# A helical minibinder against a YerC/YecD protein

The target is a TrpR-like protein of the YerC/YecD family from the Patescibacteria group, and the sequence used here may be a single domain of it.

Target sequence: MRHSHALDKKKCADLWQAVLSLKTKQECWNFFRDLCTLEEITAMADRWQAVKMINQNKPYRQIAKKIKMSSTTVARVAHWLNNGQGGYRLMLKRLNK

The site is a largely helical surface bordered by loops, with aromatic, small and positively charged side chains. The binder, 71 residues long, lays two helices against it.

Starting binder sequence: SEEEEENKEIFARYKRAVENQKKKAREQYGDNLSQEEIELYLDEHQAEIYELFEKALEEYRAERAAKKAQQ

Predicted structure:
């Protein structure tokens, strides 16, 4: 469990430093493929796709069917889009979504 | 539309399940939990959130099906 704020924040900051240095999609793929399993990358990509569809006001049932994601996971993604840390909203704005 | 209303119901029922777990966190650990501590509790109790939500969603869908049968 990551309750140690000082230690966890320093390790996370080191990770974010590496992420911020990535310059191409190929570099992102290579780094995250080393870091993550294919299933982990797929889950993250699916959530990002769901965010975009939710932002377009698509029916959640349609999102779940198209991405092959549970209705529960779609509801969780929608919850974080509206009540989370603002990261999804920031990225939607930056990518003109 | 019927799809827009379903989205609103799904969203509201998920939020209710989350709020229930926040209440349980405060009951167990006190009212002075930080936002990070509440979020960690929710992550560790995600299965309970899903169970509450899935039950509520089944109830909603059953209610909607019953209304359509009456029309």
């Amino acid at each position: 469990m990551r309750h140690s704020h000082a230690l966890d924040k320093k390790k996370c900051a080191d990770l974010w430093q590496a992420v911020l240095s990535l310059k191409t999609k190929q570099e992102c793929w290579n780094f995250f493929r080393d870091l993550c399993t294919l299933e982990e990358i797929t889950a993250m990509a699916d959530r990002w796709q769901a965010v975009k569809m939710i932002n377009q006001n698509k029916p959640y049932r349609q999102i779940a069917k198209k991405i092959k994601m549970s209705s529960t996971t779609v509801a969780r993604v929608a919850h974080w889009l509206n009540n989370g840390q603002g990261g999804y909203r920031l990225m939607l704005k930056r990518l003109n979504k | 539309s019927e799809e827009e209303e379903e989205n609103k119901e799904i969203f509201a029922r998920y939020k209710r399940a989350v709020e229930n777990q926040k209440k349980k966190a405060r009951e167990q650990y006190g009212d002075n939990l930080s936002q990070e501590e509440i979020e960690l509790y929710l992550d560790e109790h995600q299965a309970e959130i899903y169970e509450l939500f899935e039950k509520a969603l089944e109830e909603y869908r059953a209610e909607r099906a019953a209304k359509k049968a009456q029309q």

Binder helix 1 runs from target P59 and Y60 toward H79, while helix 2 passes target T72, R76 and the N-terminal segment. All structures and outcomes here are computational predictions, untested by experiment. Each design carries substitutions in the binder and is compared with its parent, the best design up to that point.

## The flanks of the site

The first design changes L to W at position 40, in helix 2, and predicted affinity stays about the same. The leucine rests against target H3, whereas the tryptophan lies on target H5 and L7. The larger ring seems to trade one patch for another of similar value, and leucine is kept.

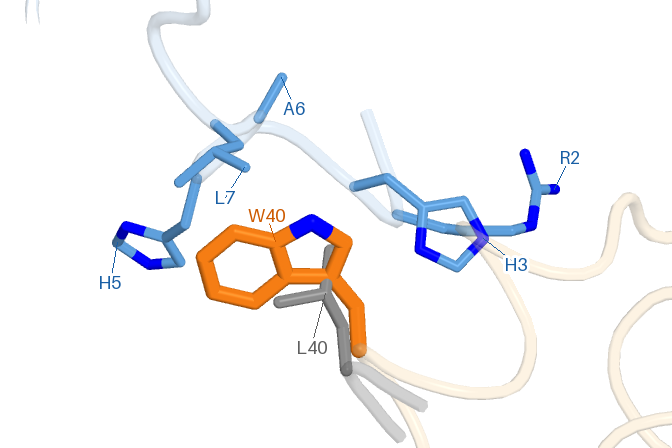
L to W at position 40, with the old side chain gray, the new one orange, and target residues including H3, H5 and L7 blue. Here and below, any dashes link polar atoms that lie close in one sampled model; the description keeps to bonds found in a majority of the models.

With E to K at position 3, early in helix 1, predicted affinity is far lower. The glutamate sits against target P59, but the lysine design cannot be placed reliably on the target. Repulsion from nearby target R61 is a possible cause, though no contacts are available to show it. Glutamate stays.

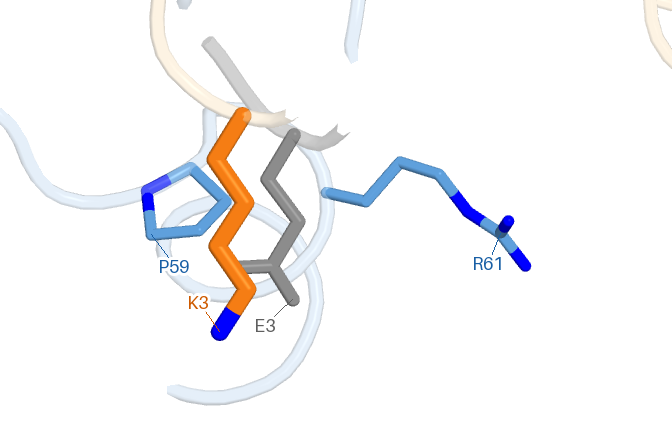
E to K at position 3, beside target P59 and R61.

## The helical face from target T72 to N83

Substituting K to S at position 15, in helix 1, is predicted to stabilize the complex. The lysine only grazes target H79 and N83, and the serine only grazes H79, so the contacts do not explain the gain. Removing a flexible, positive side chain near a basic surface may help. This design becomes the parent.

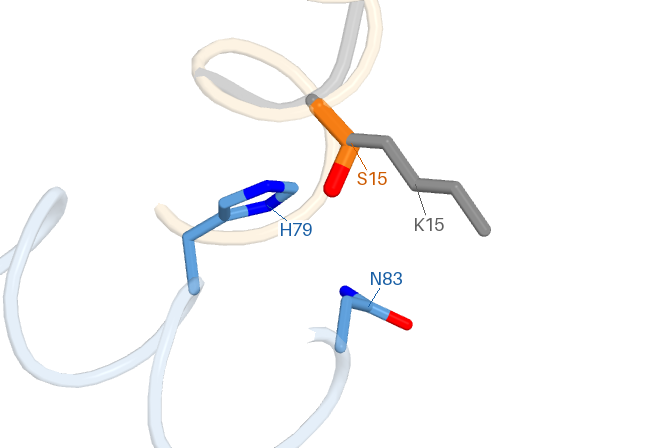
K to S at position 15, near target H79 and N83.

Changing E to L at position 54, in helix 2, is predicted to destabilize the complex severely. The glutamate forms a hydrogen bond with target T72, which a leucine side chain cannot do. The new design has no dependable bound arrangement, suggesting that this polar contact helps locate the helix. Glutamate is retained.

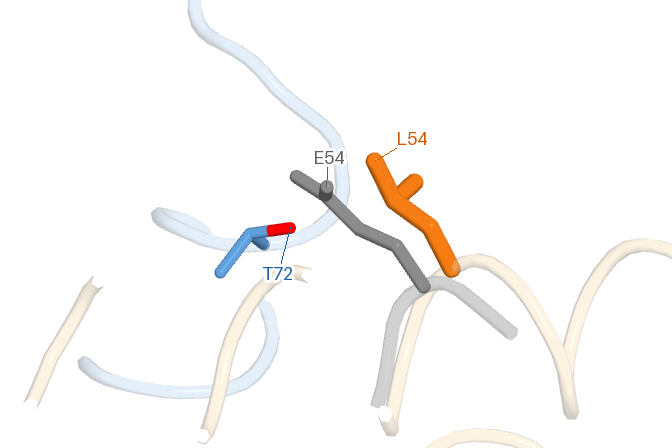
E to L at position 54, with target T72.

On changing F to L at position 11, in helix 1, predicted affinity increases. The phenylalanine contacts target A78 and N82; the leucine fits against A78 and H79, and binder S15 now forms a hydrogen bond with that histidine. A smaller hydrophobic group probably lets the helix settle more snugly. The substitution is carried forward.

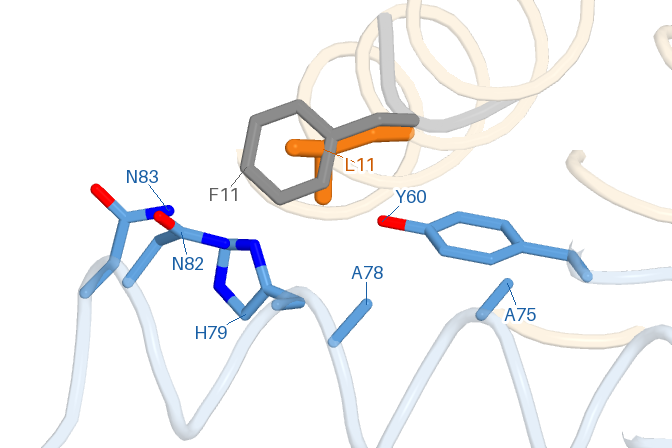
F to L at position 11, among target A78, H79 and N82.

The next design has Y to L at position 50, in helix 2, and predicted affinity decreases sharply. The tyrosine spans target T72 and R76, while the leucine reaches only T72. Farther away, the salt bridge from binder E36 to target K9 also disappears. Either loss could contribute, and the parent keeps its tyrosine.

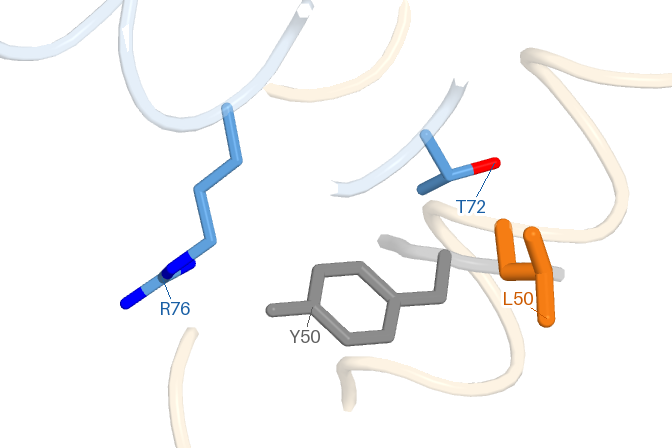
Y to L at position 50, facing target T72 and R76.

## The target's N-terminus and the backbone around P59

Substituting L to N at position 40 leaves predicted affinity essentially unchanged. In this parent the leucine just brushes target H5, and the asparagine contacts it more fully. With leucine, tryptophan and asparagine all faring alike, this position appears to contribute little. The parent stands.

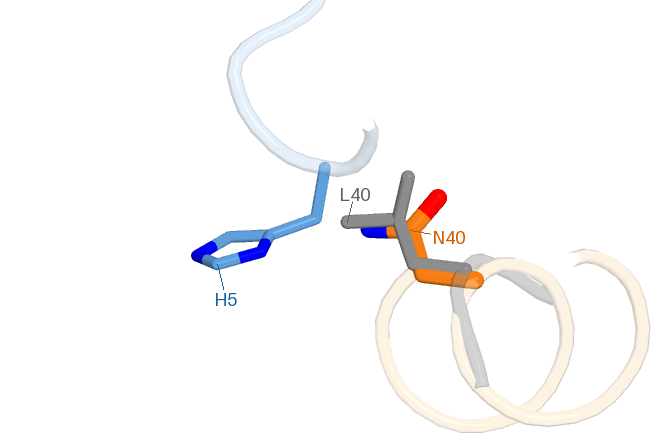
L to N at position 40, next to target H5.

With N to W at position 7, in helix 1, predicted affinity is much lower. The asparagine makes hydrogen bonds to the backbone of target K58 and Y60 while nestling against P59 and Y60. The tryptophan gives up those bonds and lies against target Y60, V74, A75 and A78. Binder E3 and E6 gain contact with target Y60, but binder L11 loses A78 and H79, as though the bulky ring displaces the helix. The design is set aside.

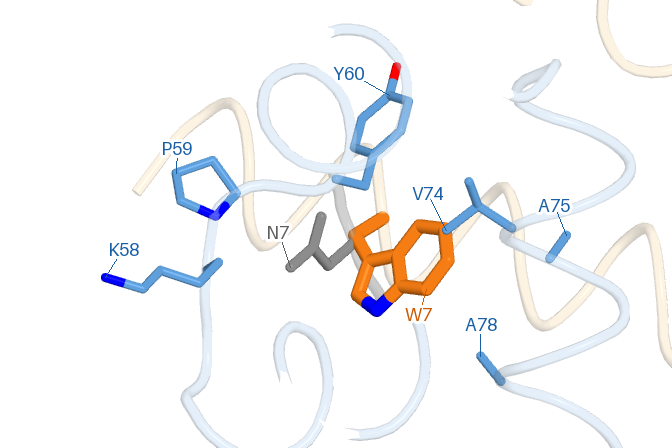
N to W at position 7, with target K58, P59, Y60, V74, A75 and A78.

Changing Y to F at position 29, late in helix 1, has no appreciable effect on predicted affinity. The tyrosine leans on target M1, and the phenylalanine makes only glancing contact with target R2. Neither the hydroxyl nor this peripheral contact seems important, and tyrosine remains.

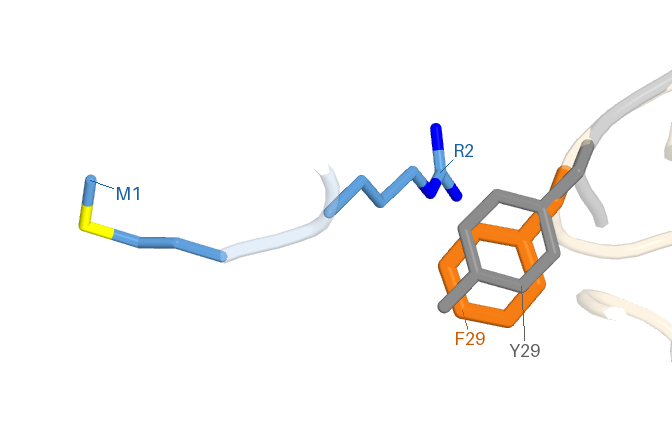
Y to F at position 29, near target M1 and R2.

Substituting N to Y at position 7 is predicted to destabilize the complex greatly. No trustworthy placement emerges to compare with the asparagine's backbone hydrogen bonds. Taken with the tryptophan result, this suggests that the site suits a compact amide, able to donate and accept hydrogen bonds, better than a large ring. Asparagine stays.

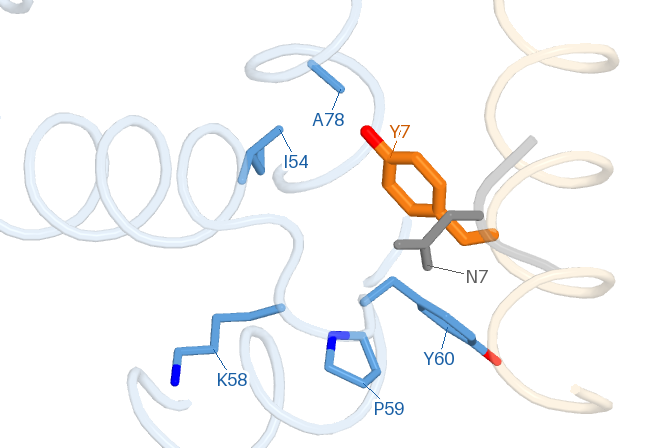
N to Y at position 7, beside target K58, P59 and Y60.

## The packing surface along binder helix 1

One design combines Y to M at position 14, in helix 1, with Q to M at position 46, in helix 2, and its predicted affinity is lower. Binder M14 covers target A75, R76 and H79, just as the tyrosine does. Position 46 remains marginal, skimming target R76 before and R76 and W80 after, while binder V18 gains contact with W80. A rigid ring may fit position 14 better than a flexible chain, but the contacts show no clear loss and neither substitution is tested alone. Both are dropped.

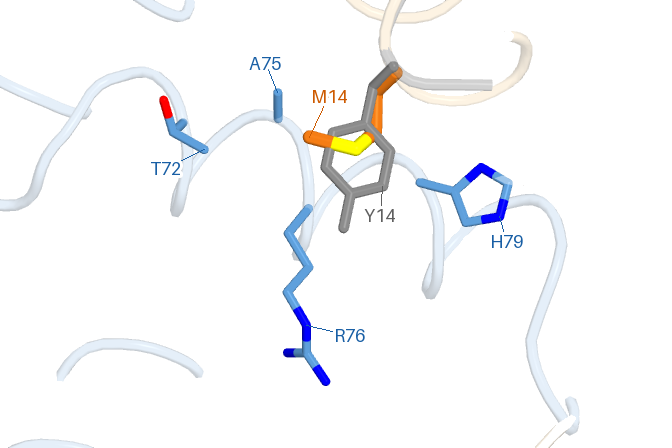
Y to M at position 14, against target A75, R76 and H79.

With L to K at position 11, predicted affinity decreases. The lysine leaves the leucine's partners, target A78 and H79, for target Y60, and the hydrogen bond from binder S15 to H79 is lost. A charged tip is probably unwelcome where the leucine sits, so the parent is unchanged.

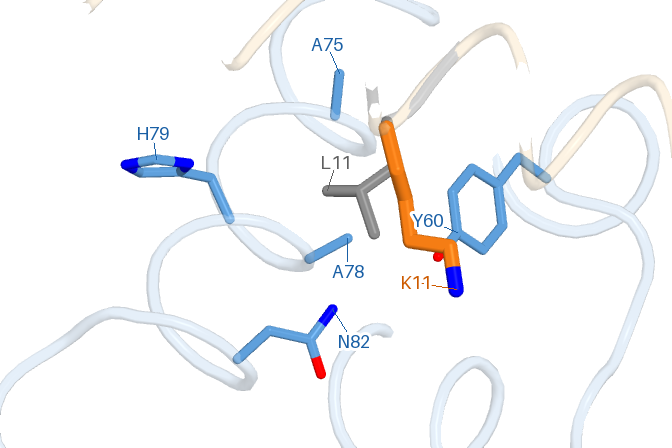
L to K at position 11, among target Y60, A78 and H79.

Pairing E to I at position 3 with I to W at position 10 yields about the same predicted affinity. Binder I3 keeps contact with target P59 but forfeits the salt bridge that E3 makes to target R61 in this parent. Binder W10 extends the isoleucine's contact with target Y60 to R61, S71 and V74. A gain may offset a loss, or both may be unimportant. Neither is adopted.

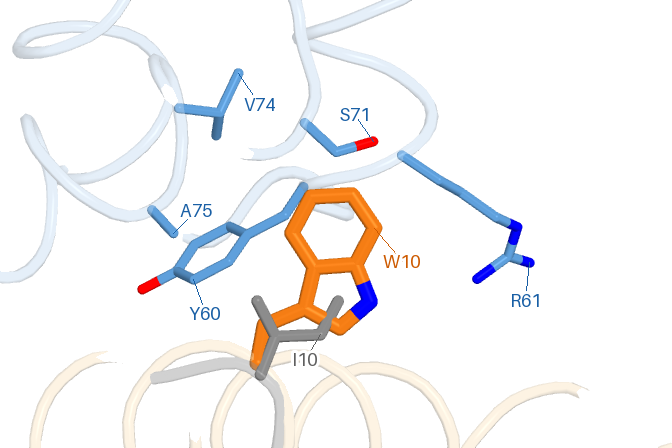
I to W at position 10, with target Y60, R61, S71 and V74.

## Target R76, R61 and their surroundings

Substituting Y to D at position 50 is predicted to stabilize the complex. The aspartate preserves contact with target T72 and replaces the ring's packing against target R76 with a salt bridge. Since leucine here misses R76 and fares poorly, engaging the arginine seems to matter more than hydrophobic bulk. This design is the new parent.

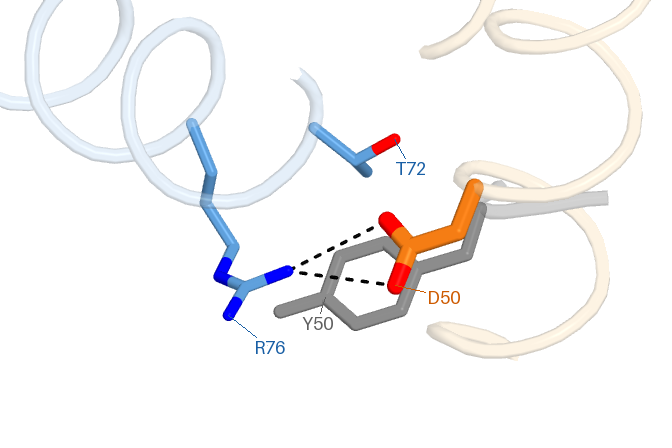
Y to D at position 50, facing target T72 and R76.

When E to L at position 39 accompanies R to D at position 61, both in helix 2, predicted affinity is higher. Position 39 exchanges a hydrogen bond to target Q85 for nonpolar contact with target W80. At binder position 61, an arginine that scarcely reaches target S71 gives way to an aspartate that forms a salt bridge with the target's own R61. Both changes are chemically plausible sources of the gain, but their effects cannot be separated. They are carried forward together.

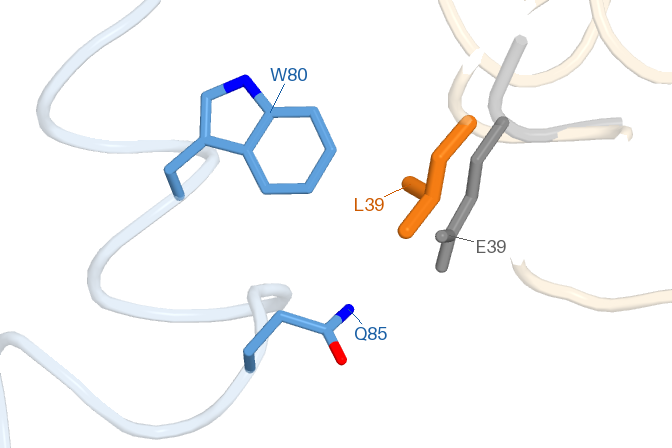
E to L at position 39, near target W80 and Q85.

After F to Y at position 53, in helix 2, predicted affinity holds roughly level. Either ring lies over target T72 and A75. Elsewhere, binder L11 gains contact with target N82, and binder S15 and Q46 form hydrogen bonds with target N83 and R76, respectively. These additions bring no evident benefit, and phenylalanine is kept.

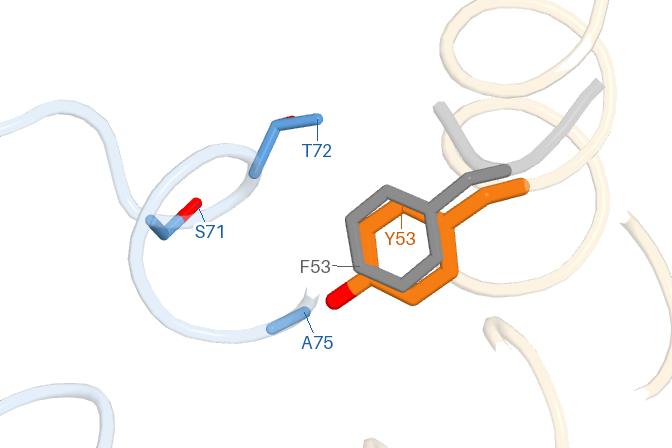
F to Y at position 53, with target S71, T72 and A75.

Combining E to Y at position 6 with S to V at position 15, both in helix 1, is predicted to destabilize the complex. Binder Y6 merely rests on target R61, where the glutamate makes a salt bridge, and binder D61 loses its bridge to the same arginine. The valine lacks the serine's hydroxyl for bonding to target H79 and only skirts H79 and N83. The lost polar contacts probably account for the decline, though it cannot be assigned to either substitution. The parent is retained.

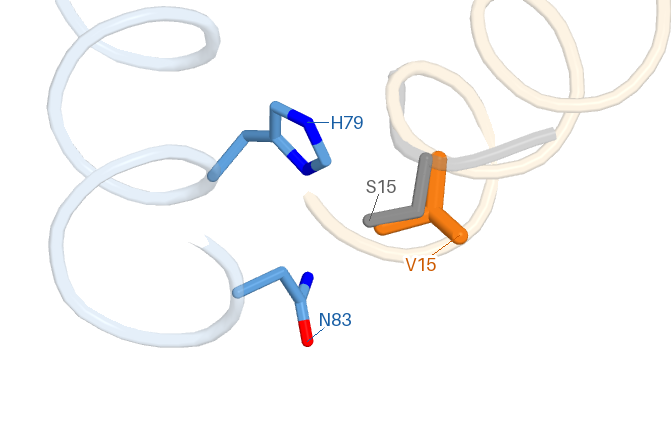
S to V at position 15, near target H79 and N83.

## The interface as a whole

The best design carries F to L at position 11, K to S at position 15, E to L at position 39, Y to D at position 50 and R to D at position 61. Its predicted affinity is far higher than that of the starting binder, and its interface is modelled with confidence.

Final binder sequence: SEEEEENKEILARYSRAVENQKKKAREQYGDNLSQEEILLYLDEHQAEIDELFEKALEEYDAERAAKKAQQ

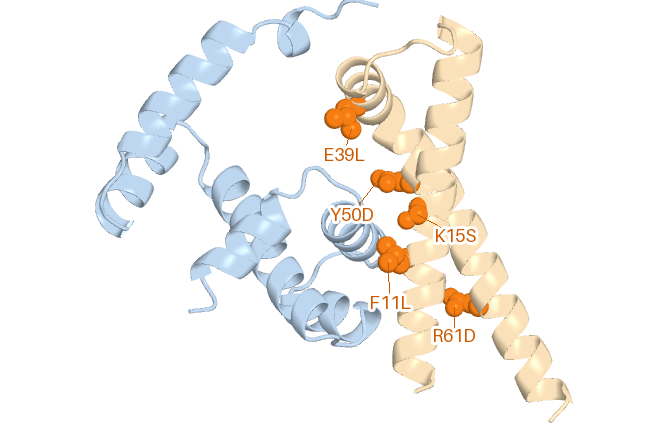
The final complex, with the target pale blue, the binder pale orange and the side chains that differ from the start as orange spheres.

On binder helix 1, the predictions favor a small amide at position 7 for the backbone of target K58 and Y60, a medium-sized hydrophobic residue at 11 for target A78 and H79, and a small polar residue at 15 beside H79. Tyrosine at 14 is worth keeping, although the evidence comes from a paired substitution.

On helix 2, they favor aspartate at 50 for target R76 and glutamate at 54 for target T72, with either phenylalanine or tyrosine at 53. Paired substitutions also support leucine at 39 against target W80, and acidic residues at binder positions 6 and 61 around target R61. Binder positions 29 and 40 tolerate the alternatives tried.

The predictions argue against large rings at position 7, lysine at 3 or 11, and leucine at 50 or 54. Overall, they favor compact packing, preserved hydrogen bonds and negative charge opposite the target's arginines.